A minibinder for a probable zinc-binding domain protein

The binder covers a mostly helical surface of a probable zinc-binding domain-containing protein from Betaproteobacteria, running from a tryptophan-bearing helix across neighbouring loops to a long, arginine-rich helix. No binder here has been made or tested; all structures and binding effects are predictions.

Target sequence: MAKKHVLVNPENLHPTNSYGTPDFVKRGYYVDMAFNCKFCGAAQVWSETQQKWWYESAKGDVWTKAVLCRPCRKREQARRAAAREVHLAGLAAKRKNAA

Starting binder, 66 residues in three helices: DEEEEEVLEEMEEYFEEIRKNGKFKSLEDAEKIISYFRKRAKRHGSKLAKELLEELREFMMDNIID

Modelled complex:
Amino acid sequence: MAKKHVLVNPENLHPTNSYGTPDFVKRGYYVDMAFNCKFCGAAQVWSETQQKWWYESAKGDVWTKAVLCRPCRKREQARRAAAREVHLAGLAAKRKNAA
Amino acid sequence: DEEEEEVLEEMEEYFEEIRKNGKFKSLEDAEKIISYFRKRAKRHGSKLAKELLEELREFMMDNIID
């Protein structure tokens, strides 16, 4: 019995303007995507289930793909969170001055 | 600026609660939370709000779907 791939439901995708059509949408189903982490080079798989959730549930941009392994993603998230904290502190300071 | 500050603070507080709890009842529950964050980020258009939304997607993918 052949295994079924996870199907794409185009109606659930994030709407985009007149760009081309991503391969997974043309194909109509997801396929596990092998990649190497951009930072550490570790071999990774972005599974069919992860893709369906990302594009259809999380409404991720249809042209965005996984590029980092989990540890590198966590490190990058921490870096971005610290930068947002600085930004928010700056906005809060402006709000106090304006009040 | 005040609208951006409110949006970012609200999203950060909610995301921190999500991180602490770490569990979702279902993929649909995660989808509803993401939908809320998308609407907030779209309304404001802030780069930082979009980055926070992306981080939330990554967190959920790593902790629910993995």

Each round applies a set of mutations to the current lead, initially the starting binder, and is judged against it. Mutations are always in the binder, and target residues are marked as such.

1. Glu5Ile, Ile34Leu and Leu52Asn are predicted to weaken binding. The original residues touch target Leu91 and Arg95, Ala58, and Arg84, respectively. The variant cannot be placed reliably on the target, so its contacts offer no explanation.

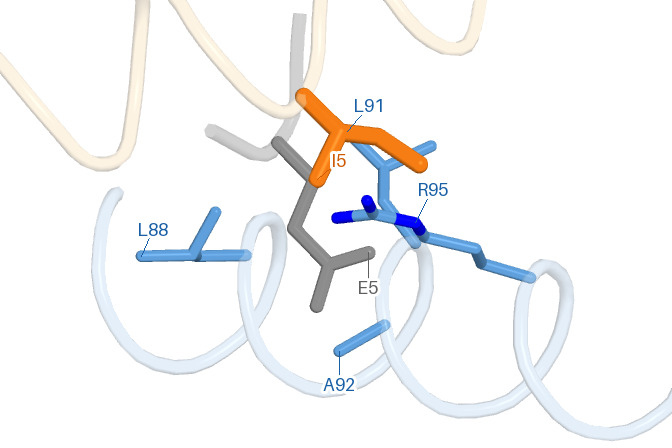
Glu5Ile near target Leu91 and Arg95, with the old side chain gray, the new one orange and target residues blue. Here and below, any dashes link polar atoms that lie close in one sampled model; a bond that most other predictions lack is treated as absent in the text.

2. Predicted binding after Glu12Phe and Glu58Trp: improved. Phe12 trades a salt bridge to target Arg84 for packing against target Arg84, His87 and Leu88. Trp58 gives up polar bonds to target Gln77 and Arg80 and lies against target Trp46, Trp54, Lys65, Ala66 and Arg73. Broad ring contacts probably outweigh the exposed polar ones. Both mutations enter the lead.

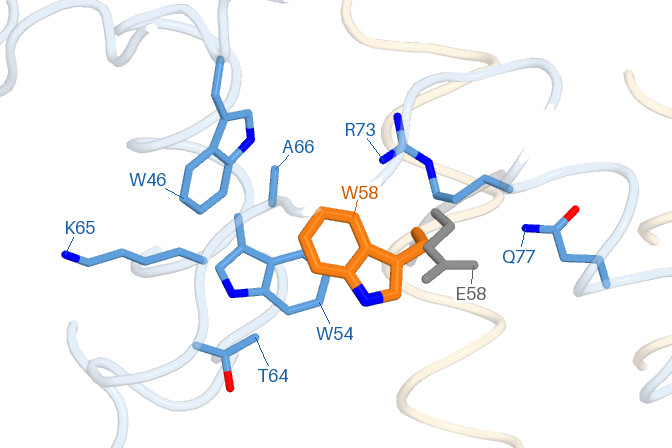
Glu58Trp among target Trp46, Trp54, Lys65, Ala66 and Arg73.

3. Glu16Asp, Arg38Leu and Asp62Phe sharply lower predicted affinity. Leu38 still touches target Lys59, but Asp16 loses the salt bridge to target Arg84, and Phe62 cannot pair with target Arg70 and Arg73 as aspartate does. Lost charge pairing is a plausible cause. The lead stands.

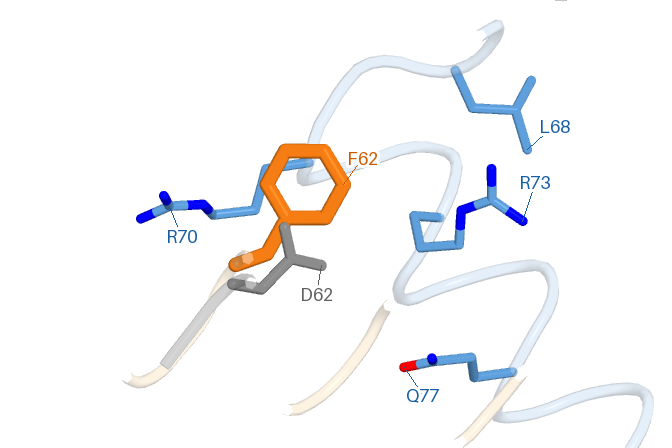
Asp62Phe beside target Arg70 and Arg73.

4. The Leu52Gln and Ile65Trp variant is a much weaker predicted binder than the current lead. Gln52 only grazes target Arg84, where leucine packs, while Trp65 meets the same target Thr49, Gln50 and Trp53 as isoleucine. Either polarity at 52 or bulk at 65 could be responsible, and neither is kept.

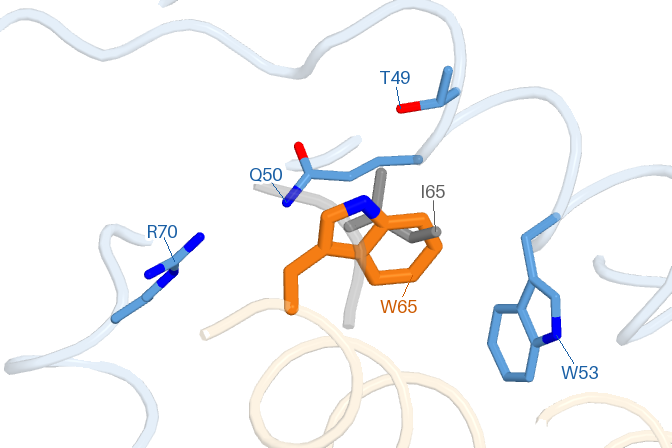
Ile65Trp beside target Thr49, Gln50 and Trp53.

5. Leu48Asn and Trp58Tyr weaken modelled binding. Binder position 48 makes little contact either way. Tyr58 keeps target Trp54 and Arg73 but lets go of target Trp46, Lys65 and Ala66, suggesting that a single ring cannot span this site. Trp58 stays.

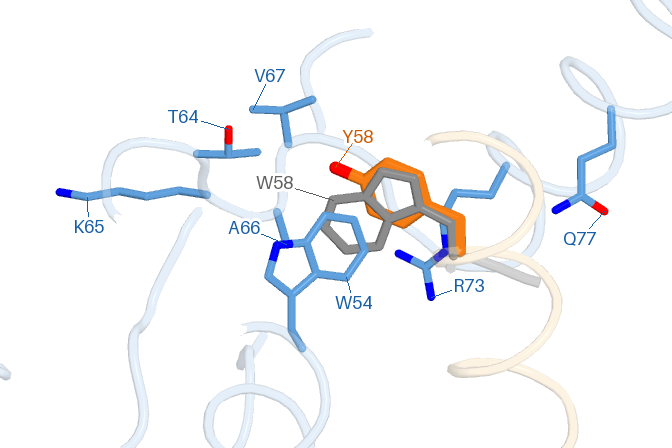
Trp58Tyr with target Trp54, Lys65, Ala66 and Arg73.

6. Predicted binding after Phe15Met and Arg38Met: reduced. Met15 hardly reaches target Arg84, which the phenylalanine packs against, and Met38 retains contact with target Lys59. Losing the ring or the charge may matter; the lead keeps both.

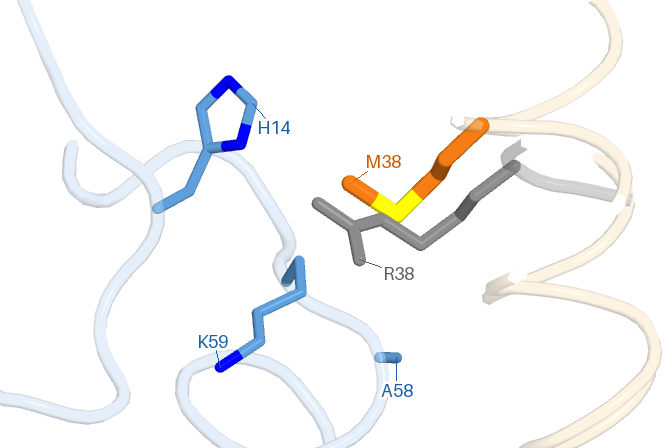
Arg38Met near target His14, Ala58 and Lys59.

7. Glu55Asp, Arg57Met and Ile65Phe raise computed affinity. Asp55 adds a salt bridge to target Arg80, keeps the one to target Arg84, and makes a backbone hydrogen bond with target Gln77. Met57 still packs on target Trp54 and Ala58, while the hydrogen bonds to the backbone of target Ala58 and Lys59 pass from binder Arg57 to binder Arg38. Phe65 retains isoleucine's partners. Better charge pairing may contribute, though no mutation is tested alone. All three carry forward.

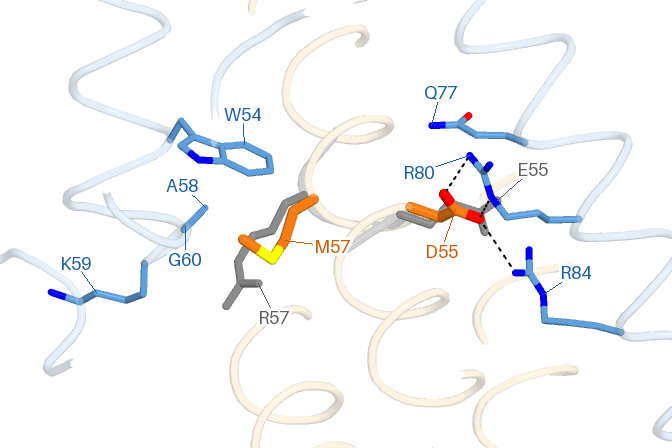
Arg57Met and Glu55Asp with target Trp54, Ala58, Gln77, Arg80 and Arg84.

8. The Leu48His and Phe59His variant is a weaker predicted binder than the current lead and is dropped. Position 48 still packs on target His87, and 59 still just brushes target Gln77, so the contacts leave the decline unexplained.

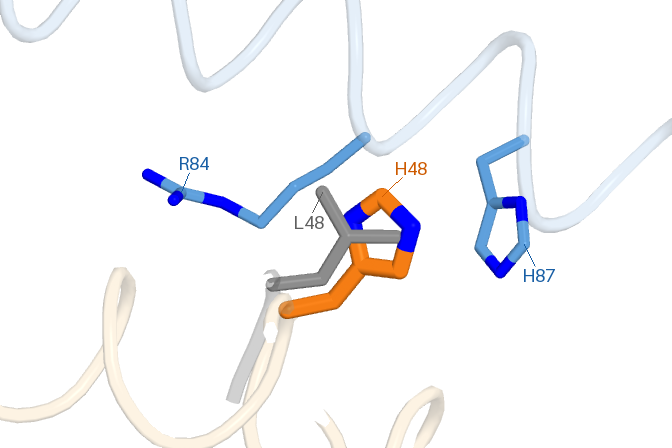
Leu48His near target Arg84 and His87.

9. Glu9Ile and Glu13Asp have essentially no effect on predicted binding. Ile9 adds target Leu91 to its contact with target Leu88, and the salt bridge to target Arg95 shifts from binder Glu9 to binder Glu6, perhaps compensating. Asp13 remains peripheral. The lead is unchanged.

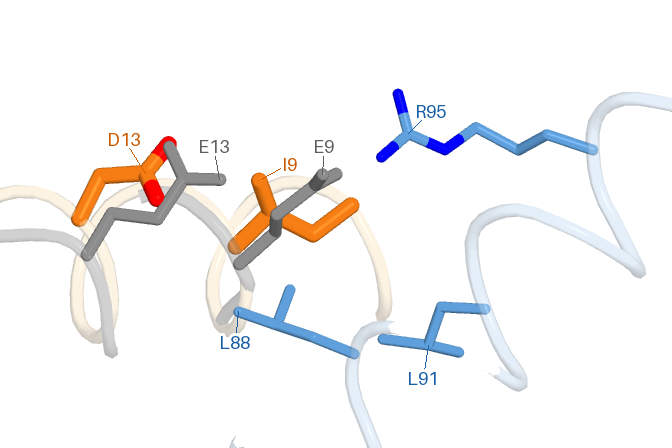
Glu9Ile and Glu13Asp near target Leu88, Leu91 and Arg95.

10. Modelled binding after Glu54Ser and Met61Ile: reduced. Ser54 loses only a faint contact with target Thr64. Ile61 keeps methionine's partners, target Trp46, Gln50 and Trp53, and adds target Trp54. Nothing here clearly accounts for the loss, and both are set aside.

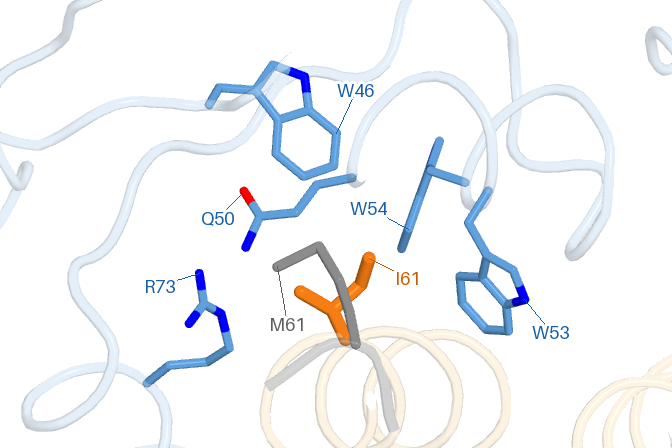
Met61Ile among target Trp46, Gln50, Trp53 and Trp54.

11. Glu5Tyr and Leu52Arg greatly lower predicted affinity. Tyr5 touches target Ala92 instead of Leu91. Arg52 puts a positive charge beside target Arg84, where leucine packs, and binder Phe15 also loses that contact. Repulsion is a likely contributor. The lead holds.

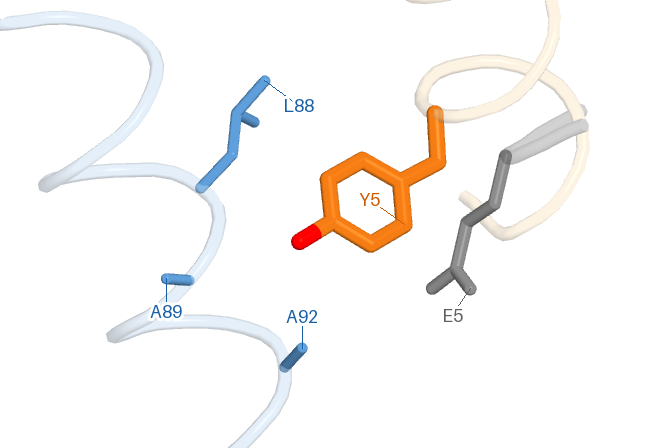
Glu5Tyr near target Leu88 and Ala92, with the old binder laid onto the new pose.

12. The Glu16Met and Glu51Asp variant is expected to bind more weakly than the current lead. Position 16 goes from marginal contact to none that persists. The shorter Asp51 no longer packs on target Arg80, and binder Phe15 and Leu48 lose target Arg84 and His87. Looser packing along this helix may explain the result. Neither is adopted.

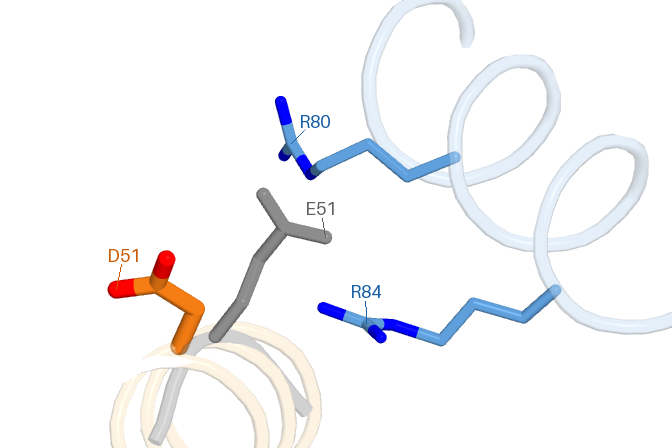
Glu51Asp near target Arg80 and Arg84.

13. Ile34Trp and Trp58Asp severely weaken predicted binding. Trp34 keeps target Ala58 but swaps target Trp53 for Trp54. Asp58 touches only target Arg73 and Gln77, abandoning the target tryptophans. As in round 5, a smaller residue seems to leave the site underfilled. The lead remains.

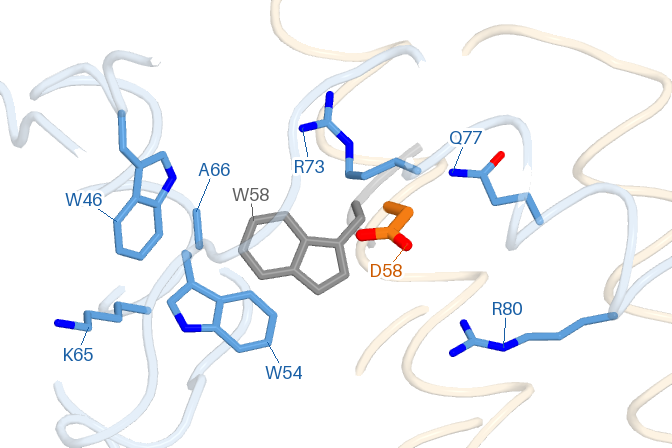
Trp58Asp with target Trp46, Trp54, Arg73 and Gln77.

14. Computed binding after Arg19Ala and Phe65Gly: greatly reduced. Binder Arg19 has little contact to lose, whereas glycine at 65 removes the packing on target Thr49, Gln50 and Trp53, making it the likelier cause. The variant is discarded.

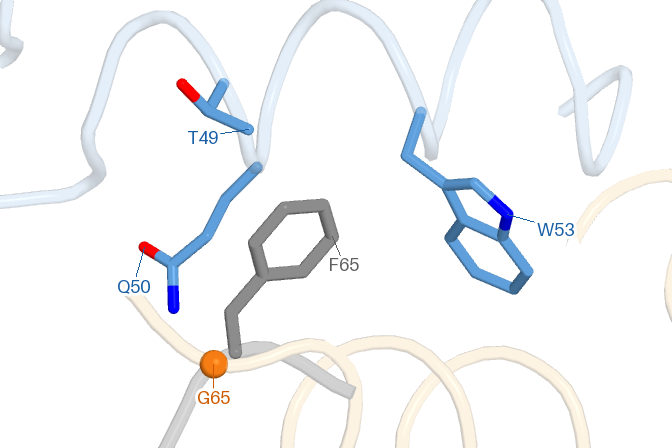
Phe65Gly beside target Thr49, Gln50 and Trp53.

15. Glu16Arg, Glu31Gln and Glu51Asp leave predicted affinity about the same. Arg16 gains a salt bridge to target Glu85, Gln31 touches target Ser57 without the former hydrogen bond, and Asp51 again loses target Arg80. The gain may offset the losses. None carries forward.

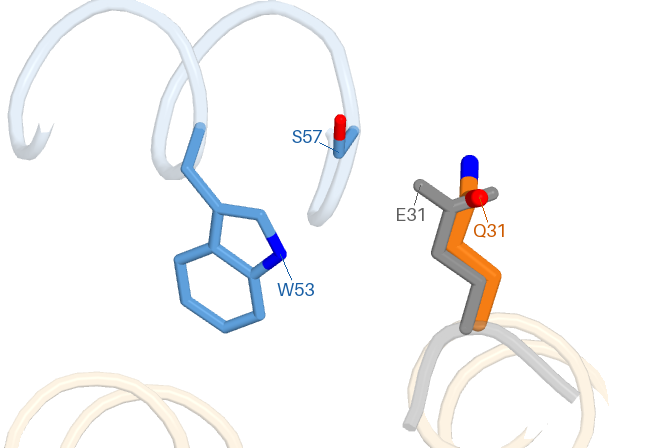
Glu31Gln near target Trp53 and Ser57.

16. The Glu31Lys, Ile34Met and Asp62Arg variant is a far weaker modelled binder than the current lead. Lys31 loses target Ser57, while Met34 preserves isoleucine's contacts. Arg62 breaks the salt bridge to target Arg73 and brings like charge near target Arg70. With round 3, this suggests that 62 needs an acid. The lead is retained.

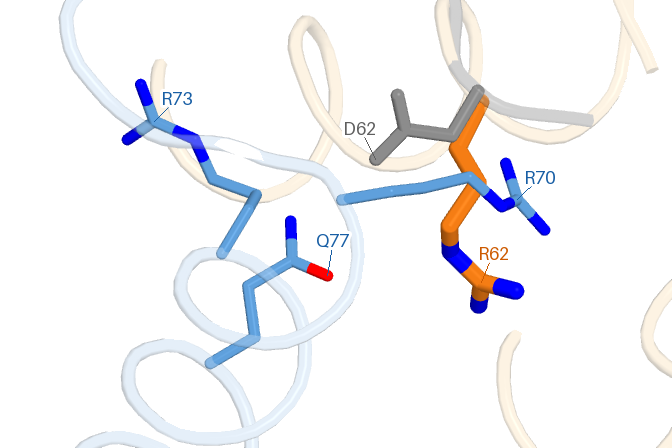
Asp62Arg beside target Arg70 and Arg73.

17. Phe12Leu, Ile34Leu and Phe59Tyr are predicted to weaken binding greatly. Contacts at 34 and 59 are unchanged, but Leu12 loses target Arg84, His87 and Leu88 and merely skims target Glu85. Hydrophobicity without the ring appears insufficient here. Phe12 stays.

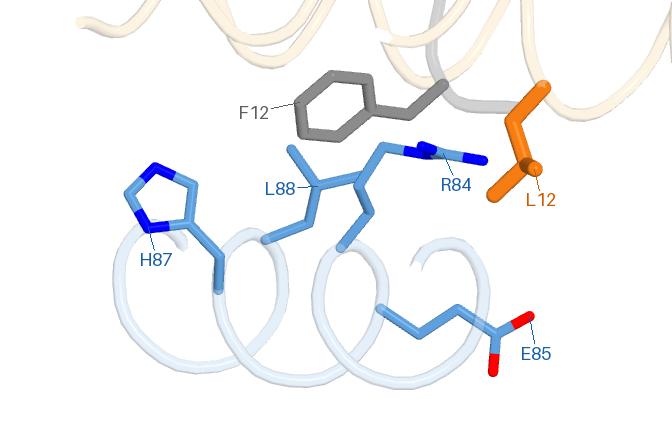
Phe12Leu with target Arg84, Glu85, His87 and Leu88.

18. Predicted binding after Arg38Gly, Met57Asn and Met61Val: sharply reduced. Gly38 forfeits the hydrogen bonds to the backbone of target Ala58 and Lys59. Asn57 sets a polar group against methionine's partners, target Trp54 and Ala58. Val61 keeps target Gln50 but loses target Trp46 and Trp53. Each could hurt, and none is kept.

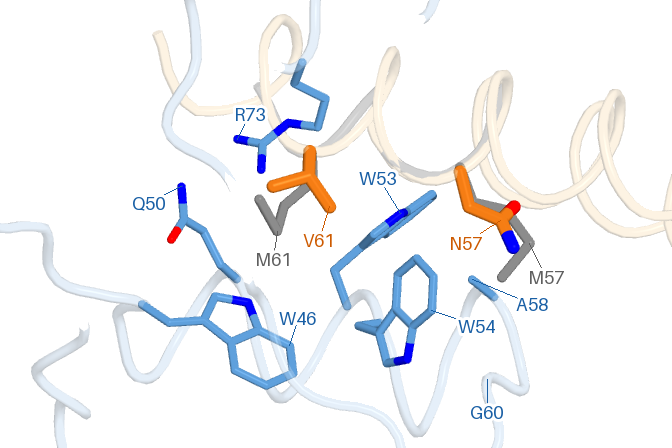
Met57Asn and Met61Val with target Trp46, Gln50, Trp53, Trp54 and Ala58.

19. Met61His and Asp66Gln raise predicted affinity. His61 keeps the packing on target Gln50 and Trp53 and hydrogen-bonds to target Trp46, which methionine only touches. Gln66 gives up a salt bridge to target Arg70. The new hydrogen bond, unavailable to isoleucine or valine, is a plausible source of the gain. Both enter the lead.

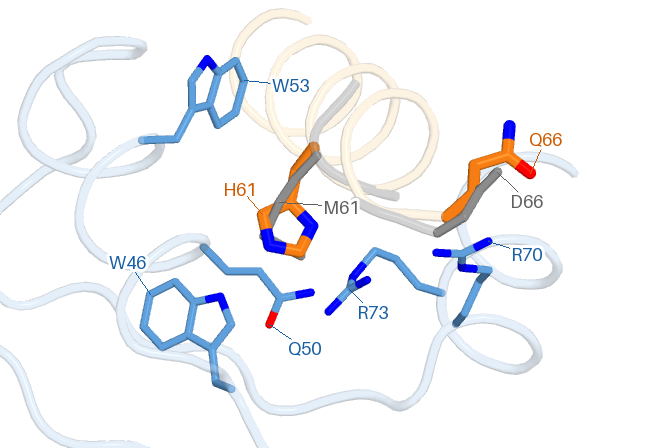
Met61His and Asp66Gln with target Trp46, Gln50, Trp53 and Arg70.

The best design combines Glu12Phe, Glu55Asp, Arg57Met, Glu58Trp, Met61His, Ile65Phe and Asp66Gln. It is predicted to bind far better than the starting binder, with a confidently modelled interface.

Final binder: DEEEEEVLEEMFEYFEEIRKNGKFKSLEDAEKIISYFRKRAKRHGSKLAKELLEDLMWFMHDNIFQ

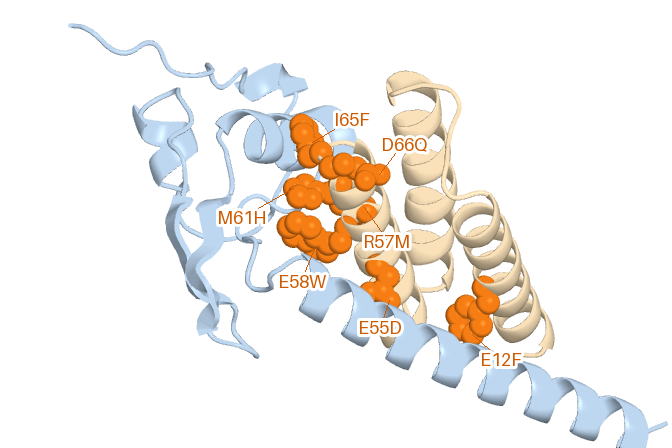
The final complex, with the target pale blue, the binder pale orange and side chains that differ from the start as orange spheres.

Because the mutations come in groups, preferences at single positions are inferences. Around target Trp46, Trp53 and Trp54, the predictions favor rings and nonpolar packing from the binder: tryptophan at 58, phenylalanine at 65, methionine at 57 and a hydrogen-bonding histidine at 61. Around target Arg84, they favor binder Phe12, Phe15 and Leu52. Polar anchors complete the interface, with binder Asp55 facing target Arg80 and Arg84, binder Asp62 facing target Arg70 and Arg73, and binder Arg38 bonding to the backbone of target Ala58 and Lys59. Binder positions 9 and 13 appear more tolerant. The predictions argue against smaller residues at 12 or 58, glycine or tryptophan at 65, polar residues at 52, replacing Arg38, and above all positive charge at 52 or 62, next to the target's arginines.